Student: The target is an HxlR family transcriptional regulator from Bifidobacteriaceae, with this sequence: MTQKDMCDGYENPQNYNVFAAQCPSRKLLTDATRRWSILVLAALLGQSRRFGQLRSDVEGISDRMLSQTLGLLVEDGLVARDDSGDAPIYSLTEPGKTVAQPTAQLFTAIYQALDQMPEGDTLSA

The starting minibinder is: PSAEELAEAFLEVLLRLYEEGERDPESPRVRELYEELKEIRRLYVENGGGKRLAQFFKDTIDMIERNMEEVEEERRRREEAAAQ

Predicted structure:
């Protein structure tokens, strides 16, 4: 089974297709857009962080969920774990930077959309 | 410039700051880009920019300032350790 067969690459010069369930690009999309993954990736833009710093950056995440999220992103090659110092340090790989950079645009768009909403309409309900 | 153009400019400068910080966290270009972000946000507010996005820009600027302080603290610790 070749990458072309798994991806049905009609619309991508590199034969990737996020709409094809077996394609590696689909797995990457799924993993990067999980509930906590987007926030963890965004927190690593322009910086490296220890586990406790990420826990503080991403309010509401549990240690278990953060560990699971980091493990998945490391496995996918989006996050690097550096064990050479006193504690593990996490940073974006080059592919990780490419995937994470659009989250700044997404977050900006969310706040622009909130500015278009009436003050009394909250998303907390 | 319009508030929309200023929001686009904020994102462009922000991405350049992230790239420079990854290349060299101690680069003086990081502080220069940080100062540009502050000026762009100031203009965004003056040109009728939305309050929620303006607050997000401020929170982003504050996070970058904290990161620059952490980088400076780490540099000082390395220099002190090397001097022992």
């Amino acid at each position: 089974m070749t990458q072309k067969d798994m991806c049905d690459g009609y619309e991508n010069p590199q034969n990737y297709n996020v709409f094809a369930a077996q394609c590696p690009s689909r797995k990457l999309l799924t993993d990067a857009t999980r509930r906590w993954s987007i926030l963890v990736l965004a927190a690593l833009l322009g910086q490296s962080r220890r586990f406790g710093q990420l826990r503080s950056d991403v309010e509401g995440i549990s240690d278990r969920m953060l560990s699971q999220t980091l493990g998945l992103l490391v496995e996918d090659g989006l996050v690097a774990r550096d064990d050479s110092g006193d504690a593990p340090i996490y940073s974006l790989t080059e592919p990780g930077k490419t995937v994470a950079q659009p989250t700044a645009q997404l977050f900006t768009a969310i706040y622009q959309a909130l500015d278009q909403m009436p003050e009394g309409d909250t998303l907390s309900a | 410039p319009s508030a929309e153009e200023l929001a686009e400019a904020f994102l462009e400068v922000l991405l350049r700051l992230y790239e420079e910080g990854e290349r060299d966290p101690e680069s003086p270009r990081v502080r220069e880009l940080y100062e540009e972000l502050k000026e762009i946000r100031r203009l965004y507010v003056e040109n009728g920019g939305g309050k929620r996005l303006a607050q997000f820009f401020k929170d982003t600027i504050d996070m970058i300032e904290r990161n620059m302080e952490e980088v400076e603290e780490e540099r000082r610790r390395r220099e002190e350790a090397a001097a022992q």

Tutor: All structures and binding outcomes here are computed, not measured.

Student: In the binder's first helix, Y18 rests against target L45 and G46; in its second, Y44 grazes target D115. Can I order Y18A with Y44M without worrying about losing binding?

Tutor: No, predicted binding drops sharply, and no reliable bound arrangement emerges. Alanine probably leaves the target loop uncovered, though Y44M may contribute. The starting design remains the running best.

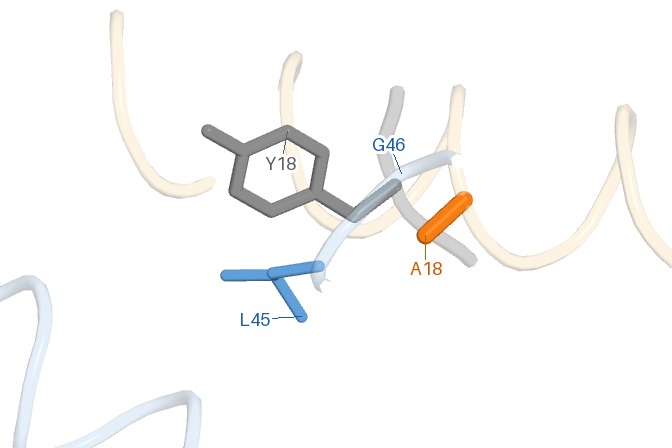
Y18A beside target L45 and G46, with the old side chain gray, the new one orange and target residues blue. These views use one predicted model apiece and draw its polar contacts as dashes; the text counts only contacts that most of the models share.

Student: Binder E19 brushes target Q101. R52, in the third helix, lies against target L114 and D115, hydrogen bonding to both. Does E19D with R52G retain, exceed or fall short of the running best's binding?

Tutor: It is predicted to fall far short, with no dependable pose. Glycine removes the side chain and tends to loosen helices, a plausible cause that cannot be separated from E19D.

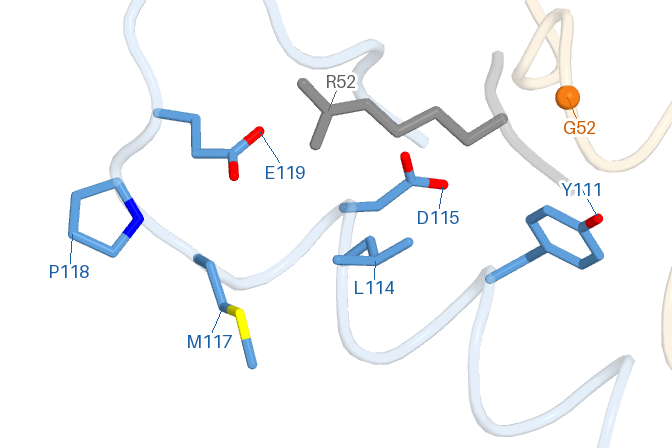
R52G near target L114 and D115.

Student: How would Y18T with K51H change the interaction? Binder Y18 covers target L45 and G46, while K51 only skims target D115.

Tutor: It would greatly weaken it, the prediction suggests, leaving the binder's placement uncertain. Both designs that shrink Y18 fare badly, which hints that its large ring matters.

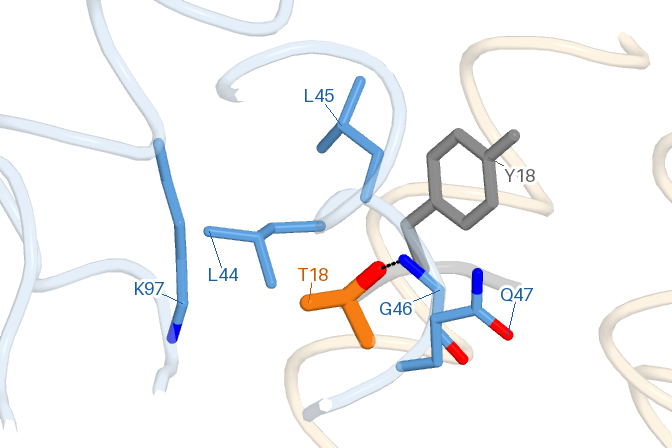
Y18T near target L45 and G46.

Student: First-helix L11 sits against target A104, Q105 and T108, and third-helix N67 grazes target Q47 and R49. How do you rate L11A with N67D?

Tutor: Harmful, most likely. A11 reaches only Q105, although binder L15 now meets A104. D67 forms a salt bridge with R49 while binder E70 loses its own, so I infer that packing shrinks with no net gain in charge pairing.

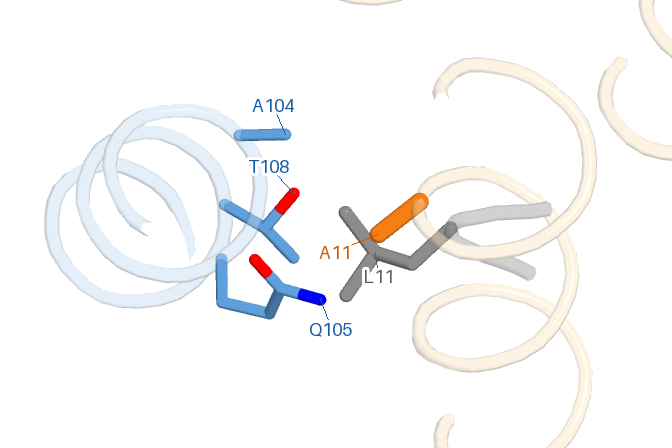
L11A facing target A104, Q105 and T108.

Student: Binder R52 contacts target L114 and D115. Its neighbour L53 nestles against target T108, Y111 and Q112, with a backbone hydrogen bond to D115. How do R52Y and L53K affect the bound state?

Tutor: The modelled bound state is severely destabilised, with no trustworthy pose. Lysine brings a charge where leucine covered a partly nonpolar surface, which may be costly, but either replacement could be responsible.

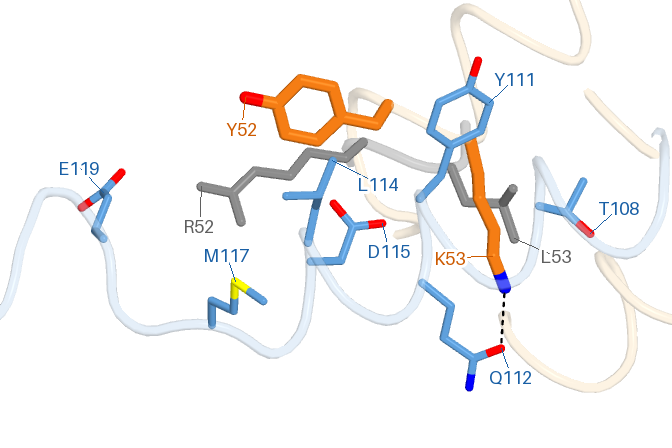
R52Y and L53K near target T108, Y111, L114 and D115.

Student: Do L15R and L53Q weaken or strengthen the association? First-helix L15 brushes target Q101, and L53 lies on target T108, Y111 and Q112.

Tutor: They weaken it greatly in the prediction, and the binder finds no convincing position. Both trade leucine for something polar, probably sacrificing hydrophobic packing.

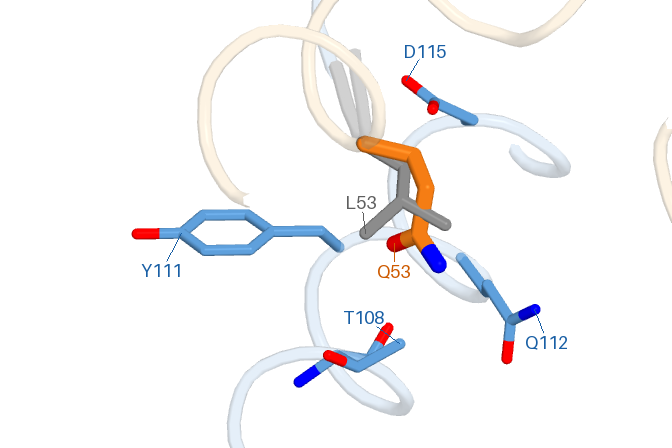
L53Q near target T108, Y111 and Q112.

Student: Binder F56, a turn beyond L53 and its T108, Y111 and Q112 contacts, leans on target F107 and Y111. Can I safely order L53M with F56I?

Tutor: No, binding likely drops steeply, and the pose is unresolved. Both remain hydrophobic, so shape seems to matter too: methionine is more flexible than leucine, and isoleucine lacks a flat ring.

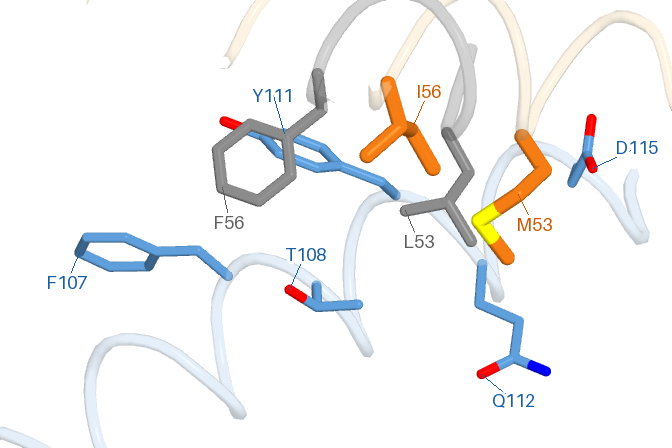
L53M and F56I near target F107, T108 and Y111.

Student: Take binder R52, on target L114 and D115, and F56, on target F107 and Y111. Does R52H with F56Y retain, exceed or fall short of the running best's binding?

Tutor: It exceeds it in the prediction, and both replacements carry forward. H52 keeps the packing and its backbone bond to D115, but loses the hydrogen bond to L114. Y56 touches the same aromatic pair. These contacts do not explain the gain.

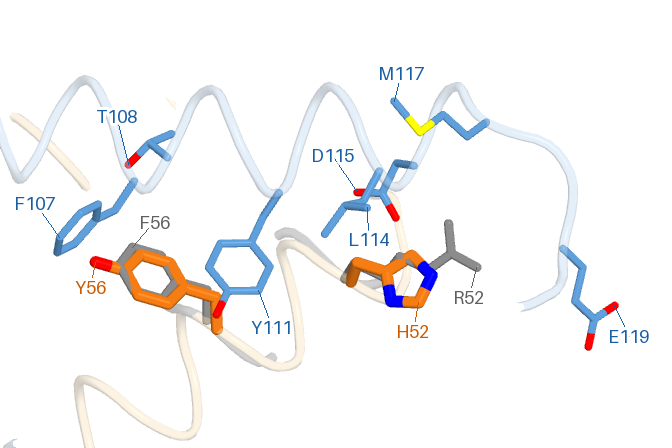
R52H and F56Y near target F107, Y111, L114 and D115.

Student: Binder L11 now contacts target A104 and Q105, and Y18 still covers target L45 and G46. How would L11Y with Y18L change the interaction?

Tutor: It is expected to weaken it drastically, with no credible complex. Tyrosine may crowd the target helix, or leucine may substitute poorly for the ring at 18.

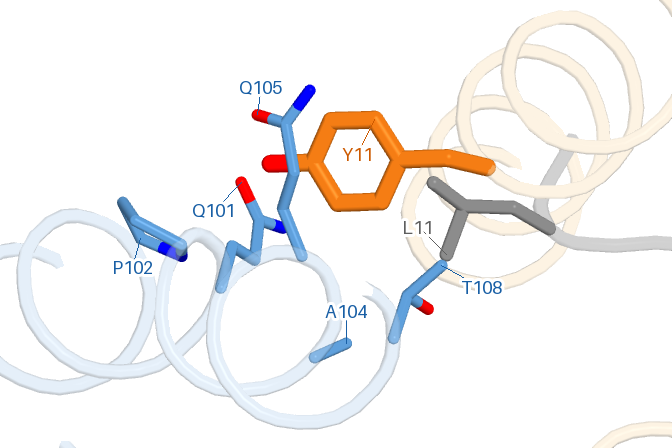
L11Y near target A104, Q105 and T108.

Student: How do you rate A7Q with Y56F? First-helix A7 grazes target Q112, and binder Y56 rests on target F107 and Y111.

Tutor: Probably harmful. Q7 packs and hydrogen bonds with Q112, while binder L53 loses that contact; F56 keeps both partners. Glutamine may displace a more useful contact, or the tyrosine hydroxyl may matter.

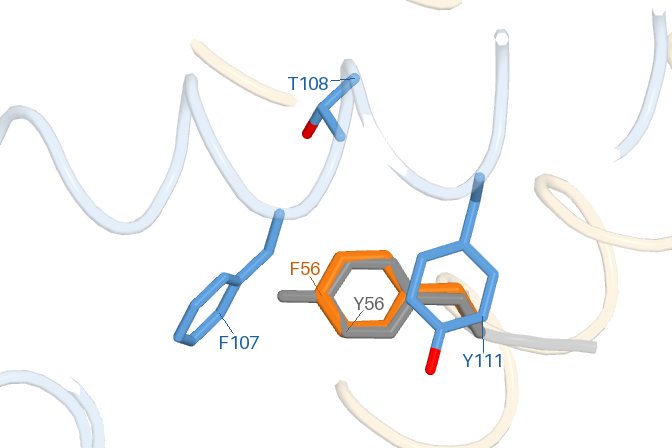
Y56F beside target F107 and Y111.

Student: First-helix G21 just reaches target G46, and second-helix R29 has no lasting target contact. What do G21A and R29N do to the bound state?

Tutor: The computed bound state is stabilised, making this the running best. A21 settles against G46, N29 still makes no stable contact, and binder E22 loses its salt bridge with target K97. Alanine may improve the fit and steady the helix, though its effect is not isolated.

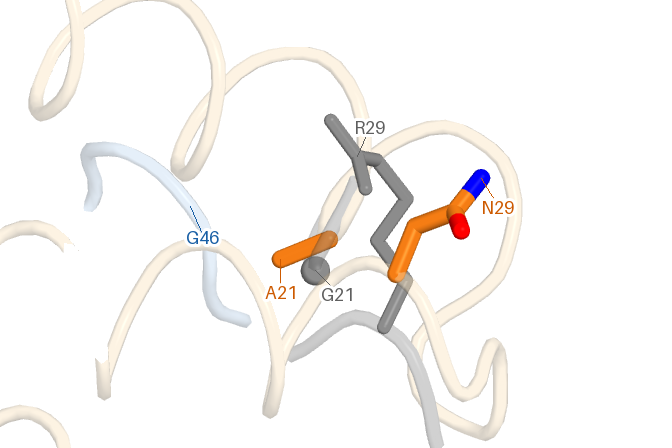
G21A and R29N, with target G46.

Student: Binder L11 touches target A104 and Q105, while L15 skims target Q101 and A104. Do L11N and L15F weaken or strengthen the association?

Tutor: They are predicted to weaken it greatly. N11 hydrogen bonds to target T108 and F15 lies on Q101 and A104. Binder E22 regains its K97 salt bridge and N67 bonds to target Q47, but A21's packing and E22's hydrogen bond with target G46 disappear. The new contacts apparently cannot replace the leucines' fit.

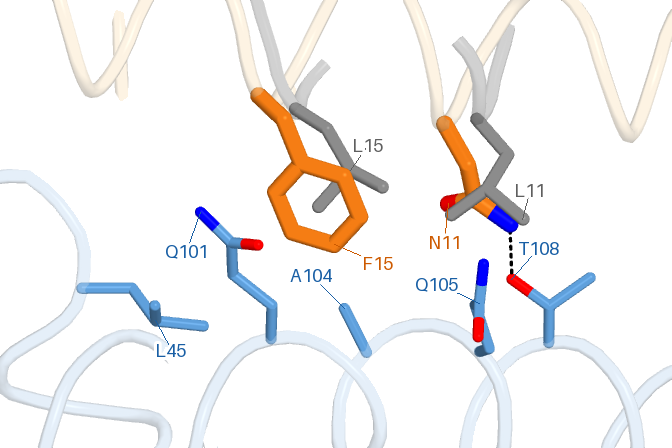
L11N and L15F near target Q101, A104, Q105 and T108.

Student: Binder E22 touches target G46 and K97, hydrogen bonding to the G46 backbone. N67 brushes target G46, Q47 and R49. Can I order E22S with N67R without losing binding?

Tutor: Yes, predicted binding improves, and both join the running best. S22 hydrogen bonds to K97. R67 lies along Q47, hydrogen bonding to it and to the backbone of target A43 and L45. Arginine's reach and multiple donors plausibly suit those backbone oxygens, though serine may share the credit.

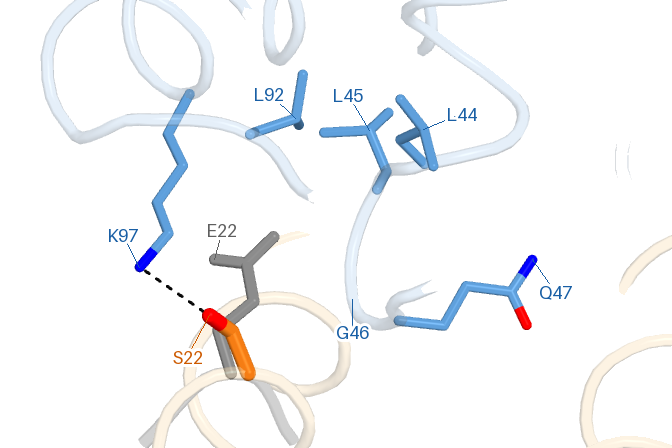
E22S near target G46 and K97.

Student: G50, in a binder loop, grazes target D115, and third-helix E70 pairs with target R49. Does G50R with E70N retain, exceed or fall short of the running best's binding?

Tutor: It falls short in the prediction. R50 rests on D115 and bonds to its backbone, and binder H52 gains target Y111, but N70 loses steady contact. Losing the salt bridge, or glycine's flexibility, may outweigh the additions.

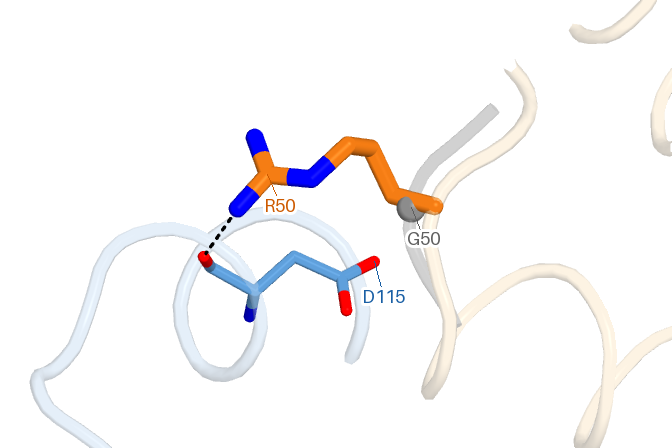
G50R beside target D115.

Student: How would L53E with Y56W change the interaction? Binder L53 lies on target T108, Y111 and Q112, and Y56 on F107 and Y111.

Tutor: It would considerably weaken the modelled interaction. W56 keeps both partners. E53 gains a hydrogen bond to Q112 but loses Y111 and brings negative charge near target D115. Binder S22 gains G46, while R67 leaves Q47 and nears the positive R49. Repulsion and poorer packing are likely causes.

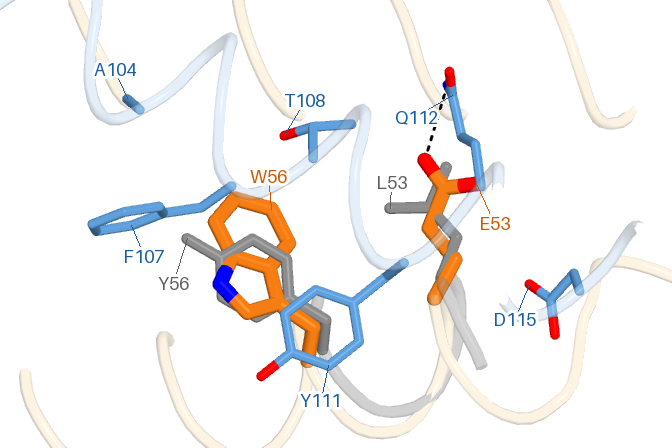
L53E and Y56W near target F107, Y111, Q112 and D115.

Student: Binder L15 now rests on target Q101, and H52 on target L114 and D115. How do you rate L15Q with H52Y?

Tutor: Harmful, most likely. Q15 keeps Q101, Y52 adds target Y111, and binder L11 gains T108, but S22 loses its bond to K97. That loss may count, although the contacts give no clear explanation.

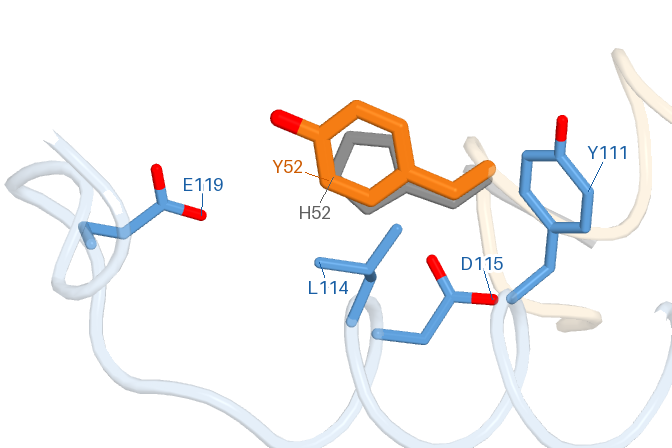
H52Y near target Y111, L114 and D115.

Student: Binder Y56 contacts target F107 and Y111, and E70 bridges to target R49. How would you characterise the impact of Y56E with E70K on the bound state?

Tutor: It is strongly destabilised in the prediction. E56 keeps only Y111, K70 has no stable partner, and binder A21 and R67 lose G46 and A43 respectively. Glutamate probably suits the aromatic patch poorly, and lysine cannot pair with arginine.

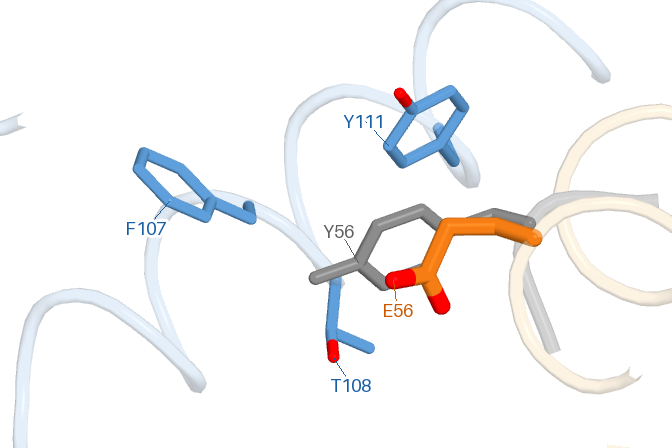
Y56E near target F107 and Y111.

Student: Binder Y18 covers target L45 and G46, while R67 bonds to target A43, L45 and Q47. Do Y18L and R67S weaken or strengthen the association?

Tutor: They weaken the predicted association greatly. L18 keeps both contacts, but S67 only brushes Q47, and binder L15 loses target Q101. Serine seems too short for arginine's hydrogen bonds, though losing the ring at 18 may also hurt.

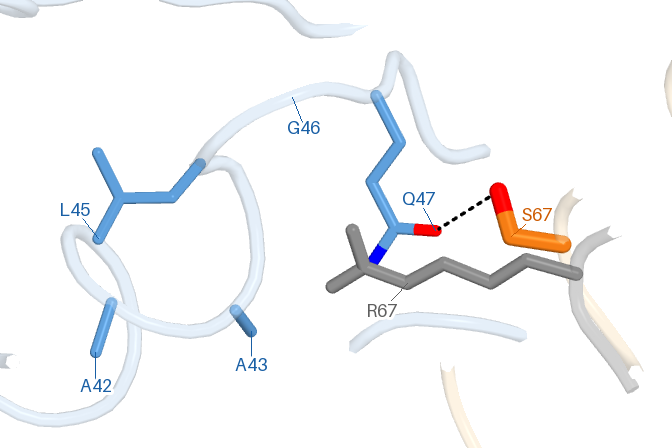
R67S near target A43, L45 and Q47.

Student: Which design is best overall?

Tutor: The one carrying G21A, E22S, R29N, R52H, F56Y and N67R, with a confidently modelled interface and far better predicted binding than the start: PSAEELAEAFLEVLLRLYEEASRDPESPNVRELYEELKEIRRLYVENGGGKHLAQYFKDTIDMIERRMEEVEEERRRREEAAAQ

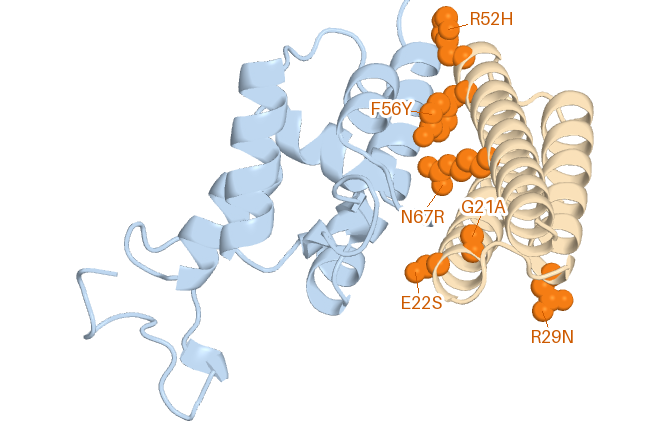
The final complex, with the target pale blue, the binder pale orange and side chains that differ from the start as orange spheres.

Student: What does this target want from a binder?

Tutor: Along the target helix from Q101 to D115, the predictions favor leucines at binder positions 11, 15 and 53, tyrosine at 56 against F107 and Y111, and histidine at 52 beside L114. The binder backbone at 51 to 53 hydrogen bonds to D115, and K51 pairs with target E119.

Around the target's L45 to R49 loop, they favor binder tyrosine at 18, alanine at 21, arginine at 67 for backbone hydrogen bonds, and glutamate at 70 opposite R49, with serine at 22 reaching target K97.

They disfavor shrinking Y18, replacing those leucines, putting charge at 53 or 56, and giving up the R49 salt bridge. Extra contacts alone do not ensure better predicted binding. Because the replacements come in pairs, each single-position preference remains an inference.